Side-chain requirements for a minibinder against a Thelohanellus kitauei phosphoesterase domain

This site on the calcineurin-like phosphoesterase domain-containing protein of Thelohanellus kitauei posed a mixed chemical problem. It presented a strand edge with backbone groups available for hydrogen bonding, a spread of aliphatic and aromatic side chains, and polar loops beside them. All structures and binding effects below were computed, and experiments might show something different.

Target sequence: MKFFDFILLFLMIKTYINIRVNVSFDYLNVIVLGDFGLPEDSLGIKMDVVKSIKKKHKKNPFNLGLMLGDNVYPHGVRTEDHNMLFQRFTHSFPSKAFKFRFLAVLGNHDYEGDPKSQIQYHFEVDQRFYMPYRYYFYGIVPN

Starting binder sequence: MRIEGAARLGLYTDPDDRSRAVVGLLRLPTGELRELRYDSANPARFTDRHLATVPLEEAERIFDEAVERARRRA

Here is the predicted structure of the unmutated complex.
């Protein structure tokens, strides 16, 4: 039987990333979304909202999105089931039309699933769904 | 040295809220602090609240403390 002694040194870990985002305006034009986490094909209202956002984006482009949860309703993402965020985010906001990041945060229903798999989605599937950690900083620097 | 025109967003689930309301804390380079809050249990859903306008150094301290508190409680 092997015995492992861990000496926990004081570790000042800040779980944040400073990210620079180039902006082309004197102001930051941000789209803020909440509770968008239903599949596209089960929401007549979601498609109308997406159409409205696309029209506004063409007229006065957004630089950044905020997705303030829930990202996957009603019980978050099943472990490594990337189709769930694809159907709820990537398909609804295709990269051809929306070339900016959406800064995502976990909502209450997202914690009923697997938050780690949402972080994986950012790194492995669609980097525009920005979730490097469960909580983070994001820096915005003029061009 | 500060980067002129820089802004910061802190993004977290509120550790003190049983509904786990989601917070976007915005610190502008002017020293303005704003709070964007989404809570599906709140009839208004979204709130956008001016918290303060203070010297940038103080705004940065307040910003860092808020996000660190969320990190500790997560």
């Amino acid at each position: 039987m092997k015995f492992f002694d861990f000496i926990l040194l004081f570790l000042m870990i800040k779980t944040y990333i400073n990210i620079r985002v180039n902006v082309s305006f004197d102001y930051l034009n941000v789209i803020v979304l909440g509770d968008f986490g239903l599949p596209e094909d089960s929401l007549g209202i979601k498609m109308d909202v997406v159409k409205s956002i696309k029209k506004k984006h063409k007229k006065n482009p957004f630089n950044l999105g905020l997705m303030l949860g829930d990202n996957v309703y009603p019980h978050g993402v099943r472990t490594e089931d990337h189709n769930m965020l694809f159907q709820r985010f990537t398909h609804s906001f295709p990269s051809k039309a929306f070339k900016f990041r959406f800064l995502a945060v976990l909502g209450n229903h997202d914690y009923e699933g697997d938050p780690k798999s949402q972080i994986q989605y950012h790194f492995e599937v669609d980097q525009r769904f920005y979730m490097p950690y469960r909580y983070y900083f994001y820096g915005i620097v003029p061009n | 040295m500060r980067i002129e025109g820089a802004a910061r967003l802190g993004l977290y689930t509120d550790p003190d809220d049983r509904s786990r309301a989601v917070v976007g804390l915005l610190r502008l380079p002017t020293g303005e602090l704003r709070e964007l809050r989404y809570d599906s249990a709140n009839p208004a859903r979204f709130t956008d609240r001016h918290l303060a306008t203070v010297p940038l150094e103080e705004a940065e301290r307040i910003f860092d403390e808020a996000v660190e508190r969320a990190r500790r409680r997560a």

In the starting model, Ala7, Leu9 and Leu11 of the binder's first strand paired through their backbones with target Ile140, Tyr138 and Tyr136. The binder's helix lay against target Tyr135 and Phe137, and binder Tyr38 hydrogen-bonded to target Asp35. Each mutant was made from the best design so far and compared with it. Residues belong to the binder unless marked as the target's.

1. Phenylalanine in place of Gly5, isoleucine in place of Leu11 and tyrosine in place of Ser19 were predicted to be strongly deleterious. Leu11 had rested against target Leu103, Val105 and Tyr136, whereas the two loop residues had only grazed the target. A branch next to the backbone may have fitted that hydrophobic patch poorly, but the mutant could not be placed reliably and the cause stayed open.

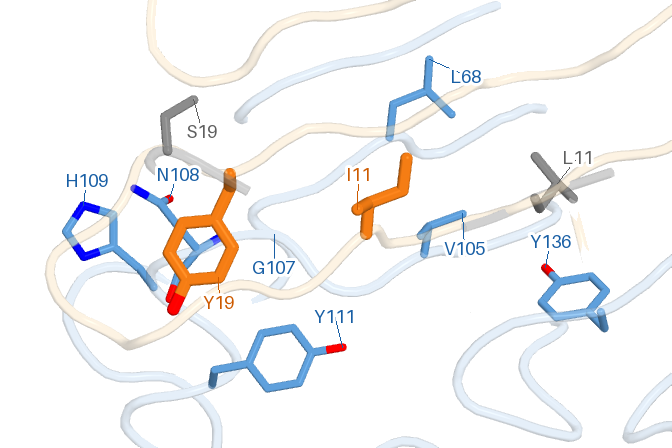
Isoleucine in place of Leu11 and tyrosine in place of Ser19, overlaid on the earlier pose near target Val105, Asn108 and Tyr136, with old side chains gray, new ones orange and target residues blue. In every panel, a dashed line is a polar contact in that particular model; some don't hold up in repeat predictions, and the text doesn't count them.

2. Valine in place of Ala7, leucine in place of Thr13 and aspartate in place of Ala74 weakened predicted binding. The original residues had met target Ile140, the Leu106 backbone and Tyr135, respectively. No dependable complex emerged, although leucine's lack of a hydroxyl for the Thr13 hydrogen bond offered one possible explanation.

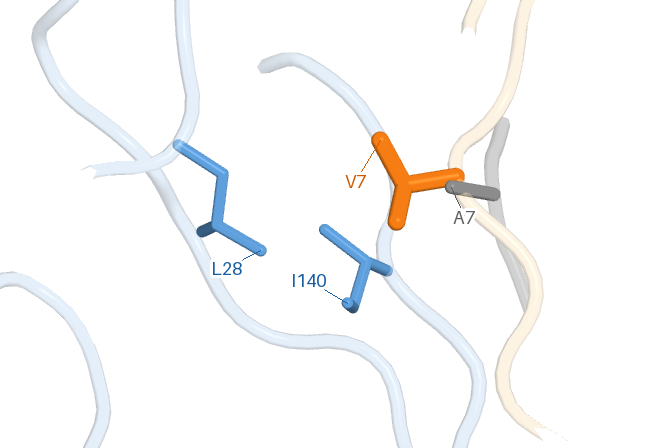
Valine in place of Ala7, overlaid on the earlier pose beside target Leu28 and Ile140.

3. Alanine in place of Gly10, glycine in place of Pro29 and glutamine in place of Ala74 made predicted binding much stronger. The new methyl on the first strand settled against target Phe137, while neither loop substitution held a steady contact. The binder shifted, bringing Arg2 and Ile3 onto the target and losing the Val22 contacts and the Arg45 salt bridge to target Asp35. Ala10 was a plausible but unproven contributor, and all three substitutions were carried forward.

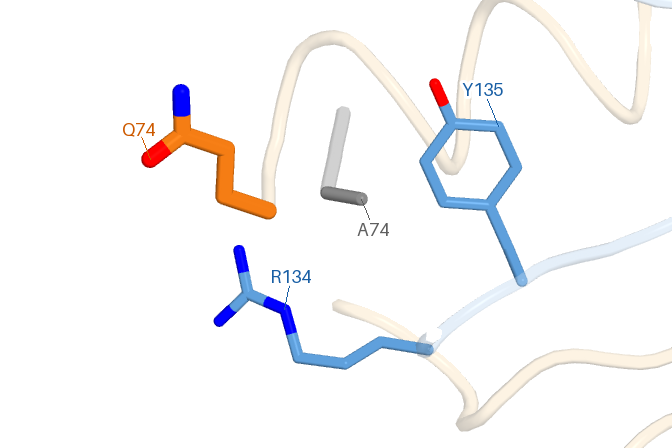
Glutamine in place of Ala74, with target Arg134 and Tyr135.

4. With asparagine in place of Arg2, tyrosine in place of Thr13 and aspartate in place of Arg71, predicted binding was much weaker. The arginines had lain against target Tyr27 and Tyr135, and Thr13 against target Leu106 and Tyr111. Shortening the arginines or crowding position 13 could have been responsible, but there was no trustworthy pose to examine.

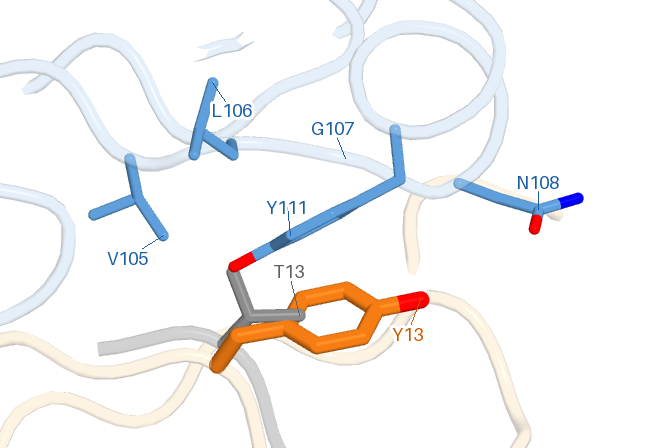
Tyrosine in place of Thr13, overlaid on the earlier pose near target Leu106, Asn108 and Tyr111.

5. Glutamine in place of Arg20 and leucine in place of Phe63 were predicted to be beneficial, and both were kept. Position 20, on the second strand, had no lasting contact before or after. On the helix, Leu63 touched target Phe137 less than phenylalanine had, and elsewhere Val23 left target Leu68. These contacts did not explain the gain.

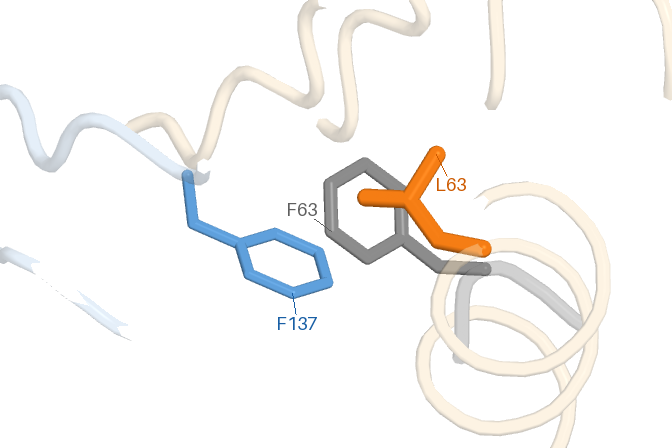
Leucine in place of Phe63, beside target Phe137.

6. Leucine in place of Arg18 was predicted to be neutral and was not adopted. This loop position retained its backbone hydrogen bond to target Asn108 and its packing against target Asn108 and Tyr111, suggesting that the positive charge mattered little.

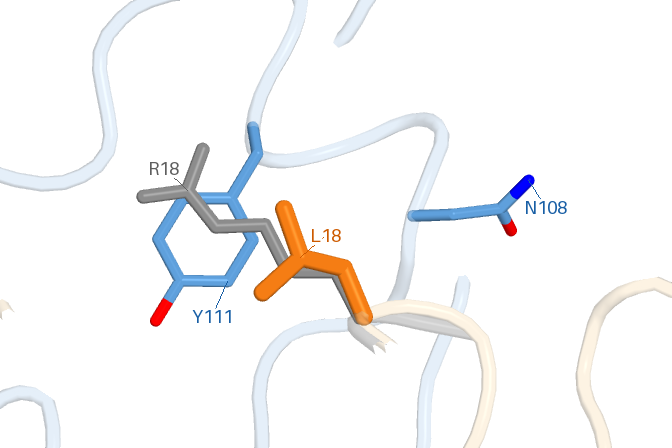
Leucine in place of Arg18, with target Asn108 and Tyr111.

7. Glutamine in place of Ala10 and alanine in place of Ser19 greatly weakened predicted binding. Gln10 still reached target Phe137, but Ala19 nearly lost the loop's contact with target Asn108. A long polar side chain may have suited the aromatic surface less than a methyl did, or the serine may have mattered. A new hydrogen bond from Ser40 to target Asp70 did not compensate.

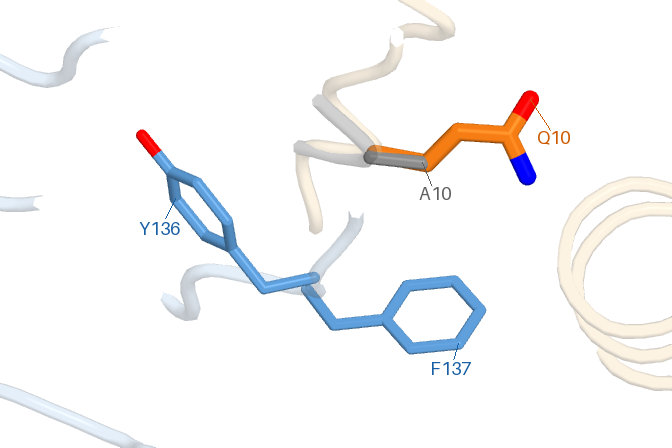
Glutamine in place of Ala10, with target Tyr136 and Phe137.

8. Lysine in place of Leu9 and tyrosine in place of Ala41 were predicted to be strongly deleterious. Lys9 preserved the pairing with target Tyr138 and contact with target Ile140, and loop residue Tyr41 gained a hydrogen bond to target Asn108. However, Met1, Ile3 and Gly5 lost contacts. Placing a charge in hydrophobic surroundings was a likely cost, although lysine was not tested alone.

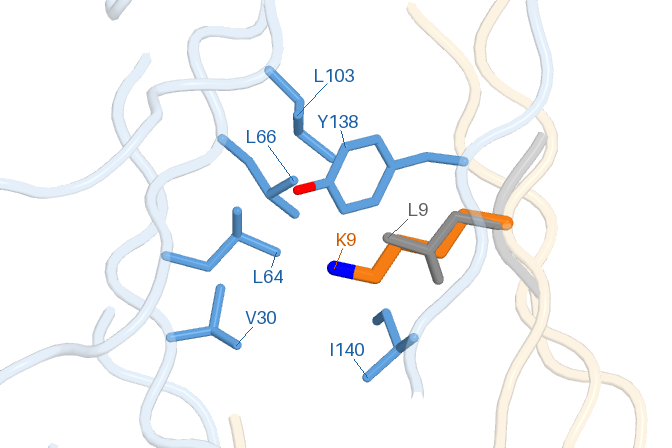
Lysine in place of Leu9, with the old binder overlaid on the new pose near target Leu66, Tyr138 and Ile140.

9. Isoleucine in place of Thr13 gave weaker predicted binding. It lay against target Gly107 and Tyr111, but the hydrogen bond to the backbone of target Leu106 disappeared. Since both side chains branch at the same carbon, this single substitution pointed to the hydroxyl as threonine's useful feature.

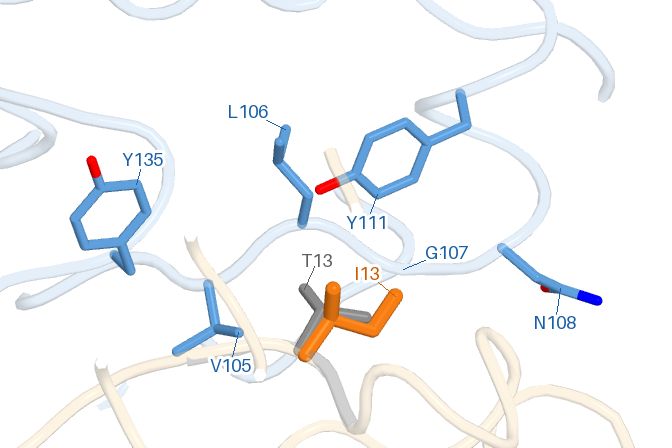
Isoleucine in place of Thr13, with target Leu106, Gly107 and Tyr111.

10. Valine in place of Arg8 and phenylalanine in place of Val22 were predicted to be deleterious. Position 8, on the first strand, still touched target Phe137, and position 22, on the second, had no stable target contact in either form. The contacts left the loss unexplained.

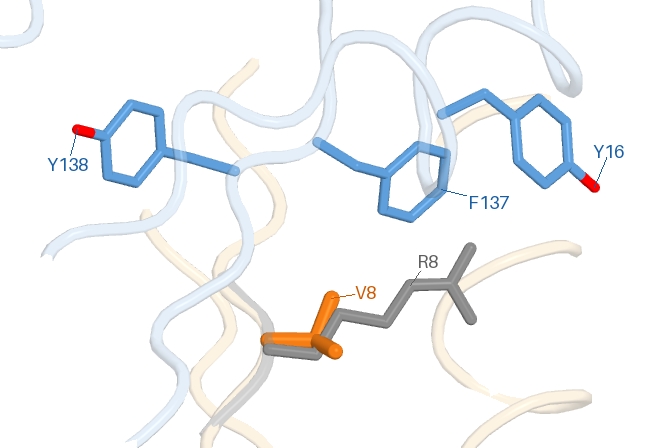
Valine in place of Arg8, with target Tyr16, Phe137 and Tyr138.

11. Leucine in place of both Arg8 and Arg18, with phenylalanine in place of Tyr38, weakened predicted binding. In a shifted pose, Leu8 met target Ile13 instead of target Phe137, which also lost its contact with Val67. Leu18 preserved the loop's contacts, while Phe38 lacked the hydrogen bond to target Asp35. Reduced coverage of target Phe137 may have contributed.

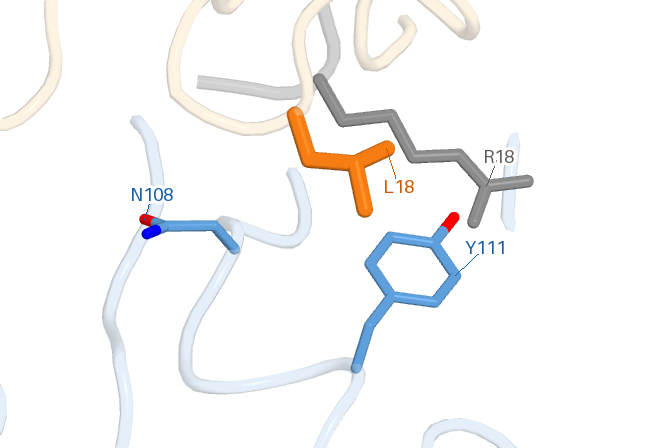
Leucine in place of Arg18, beside target Asn108 and Tyr111.

12. On its own, phenylalanine in place of Tyr38 was predicted to be neutral, and tyrosine stayed. This third-strand ring left target Gly34 and Asp35, remained on target Leu68 and reached target Val32, while Ser40 switched its hydrogen bond from target Asn108 to target Asp70. The hydroxyl thus seemed dispensable, leaving Leu8, or the combination, as the likelier problem in mutant 11.

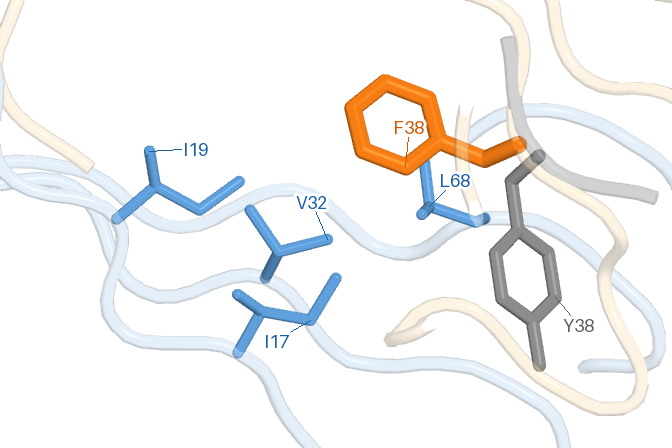
Phenylalanine in place of Tyr38, with the old binder overlaid on the new pose near target Val32 and Leu68.

13. Isoleucine in place of Leu9 and glutamate in place of Arg71 left predicted binding essentially unchanged, and neither was retained. Ile9 maintained the strand pairing and nestled against target Tyr138 and Ile140. On the helix, Glu71 lay against target Tyr135, which arginine had only brushed. Another aliphatic residue and a charge reversal therefore appeared tolerable, at least together.

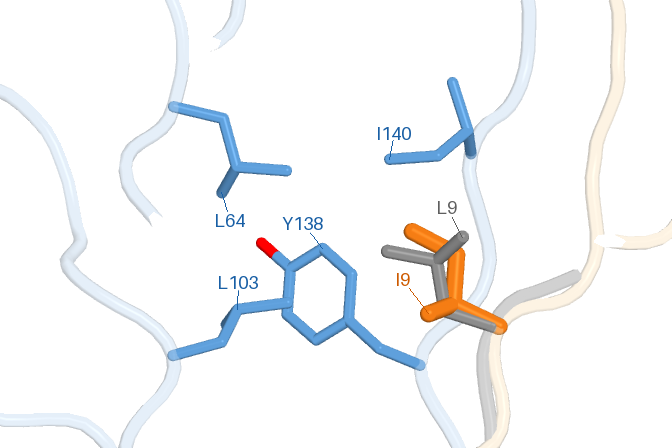
Isoleucine in place of Leu9, with the old binder overlaid on the new pose near target Tyr138 and Ile140.

14. Proline in place of Arg18, with phenylalanine in place of both Tyr38 and Leu63, was predicted to be deleterious. Pro18 kept the backbone hydrogen bond to target Asn108 but lost target Tyr111. The pose moved, Phe38 touched target Asp35 without hydrogen bonding, and Phe63 regained fuller contact with target Phe137. This mutant alone could not separate those effects.

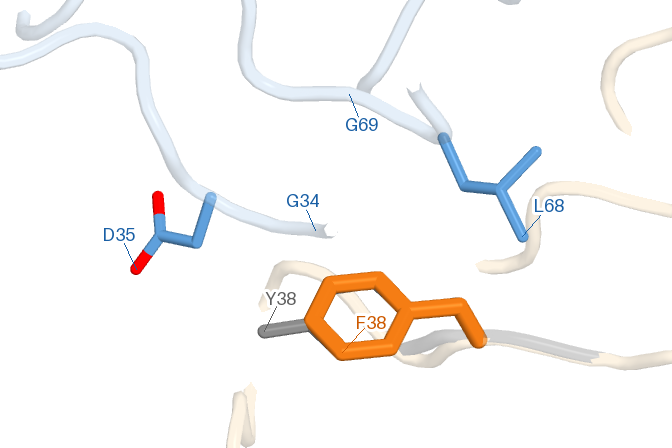
Phenylalanine in place of Tyr38, with target Gly34, Asp35 and Leu68.

15. Proline in place of Arg18 and phenylalanine in place of Tyr38 also gave weaker predicted binding. The contact changes resembled those of mutant 12, except that position 18 again lost target Tyr111. Because Phe38 alone had been neutral, proline was implicated, perhaps because it restricted the loop or lacked the reach of arginine and leucine.

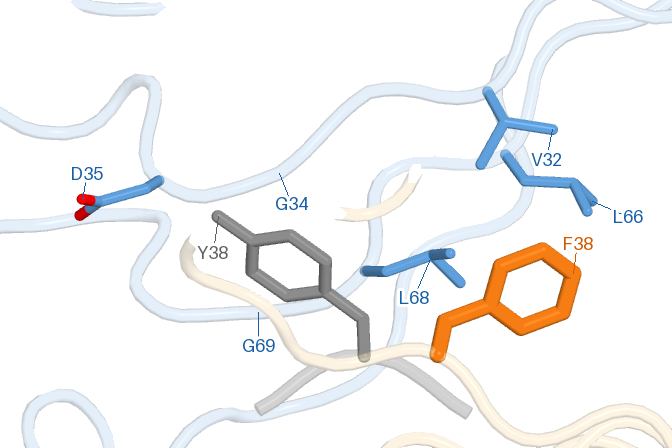
Phenylalanine in place of Tyr38, with target Val32, Asp35 and Leu68.

16. Phenylalanine in place of Val67 was predicted to be beneficial and was carried forward. From the helix, valine had touched target Tyr135 and Phe137, and the ring added target Tyr136 as the pose adjusted. The larger, flatter side chain probably covered this aromatic stretch more completely.

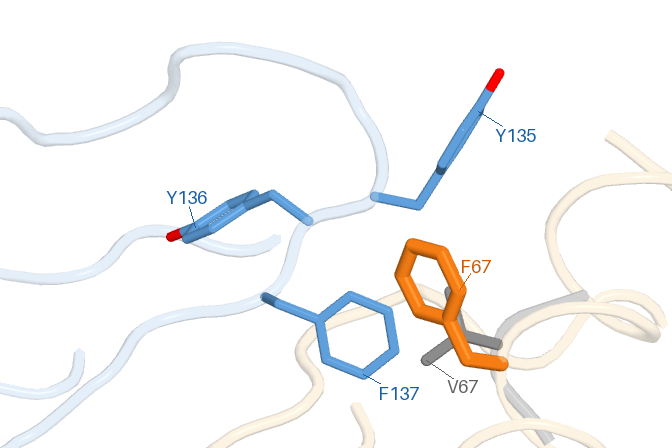
Phenylalanine in place of Val67, with the old binder overlaid on the new pose near target Tyr135, Tyr136 and Phe137.

17. With tyrosine in place of Leu9 and leucine in place of Phe67, predicted binding was much weaker. Both positions kept their partners, and Tyr9 added packing against target Tyr138. Yet the binder moved, costing Ala7 its packing against target Ile140 and Leu63 its contact with target Phe137. Excess bulk at position 9 or loss of the ring at 67 could have been responsible.

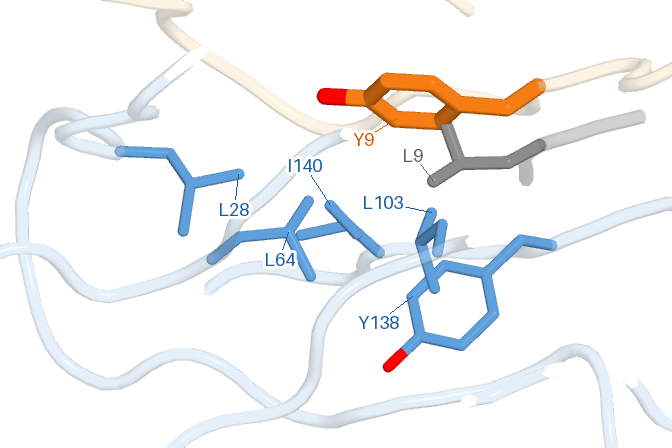
Tyrosine in place of Leu9, with target Leu103, Tyr138 and Ile140.

18. Glutamate in place of Leu36, leucine in place of Ala41 and serine in place of Arg71 were predicted to be deleterious. As the pose changed, third-strand position 36 lost its faint contact with target Leu66, and Leu41, like alanine, only skimmed target Asn108. Ser71 scarcely reached target Tyr135, against which arginine had rested. The shorter side chain or the new charge near a hydrophobic surface may have been costly.

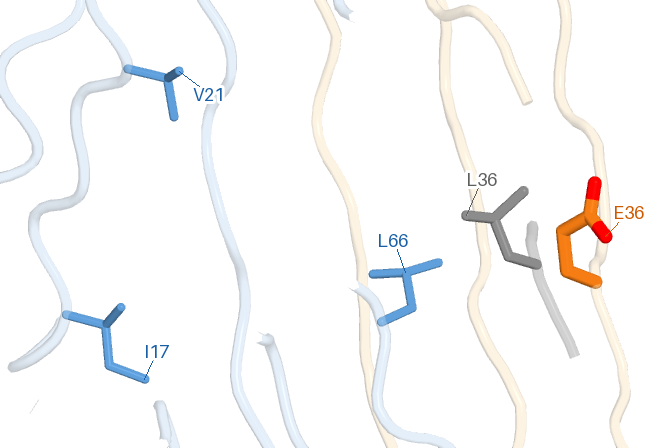
Glutamate in place of Leu36, with target Ile17, Val21 and Leu66.

The best design overall was mutant 16, with a confidently modelled interface and much stronger predicted binding than the start. It carried alanine in place of Gly10, glutamine in place of Arg20, glycine in place of Pro29, leucine in place of Phe63, phenylalanine in place of Val67 and glutamine in place of Ala74. In this model, Gln74 hydrogen-bonded to target Tyr111 and Arg134.

Final binder sequence: MRIEGAARLALYTDPDDRSQAVVGLLRLGTGELRELRYDSANPARFTDRHLATVPLEEAERILDEAFERARRRQ

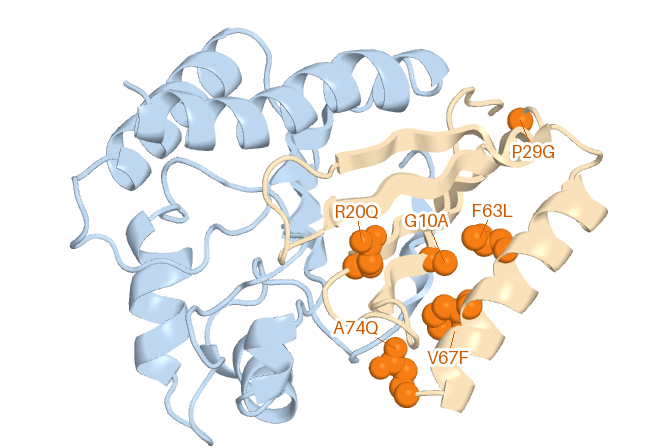
The whole final complex, with the target pale blue, the binder pale orange and side chains that differ from the start shown as orange spheres.

The predictions favored a binder whose positions 7, 9 and 11 paired with the target's strand edge, with leucine or isoleucine at 9 and leucine retained at 11. They favored covering target Tyr135 through Phe137 with phenylalanine at 67 and, on evidence from combined substitutions, alanine at 10 and arginine at 8. Along the target loop from Leu106 to Tyr111, they preferred threonine's hydroxyl at 13 and a side chain at 18 long enough to reach the tyrosine, charged or not. Either tyrosine or phenylalanine served at 38, against target Leu68. The clearest things to avoid were losing the hydrogen bond at 13 and putting proline at 18. Lysine or tyrosine at 9, glutamine at 10, isoleucine at 11 and aliphatic replacements at 8 also accompanied weaker predicted binding, although each was tested only alongside other substitutions.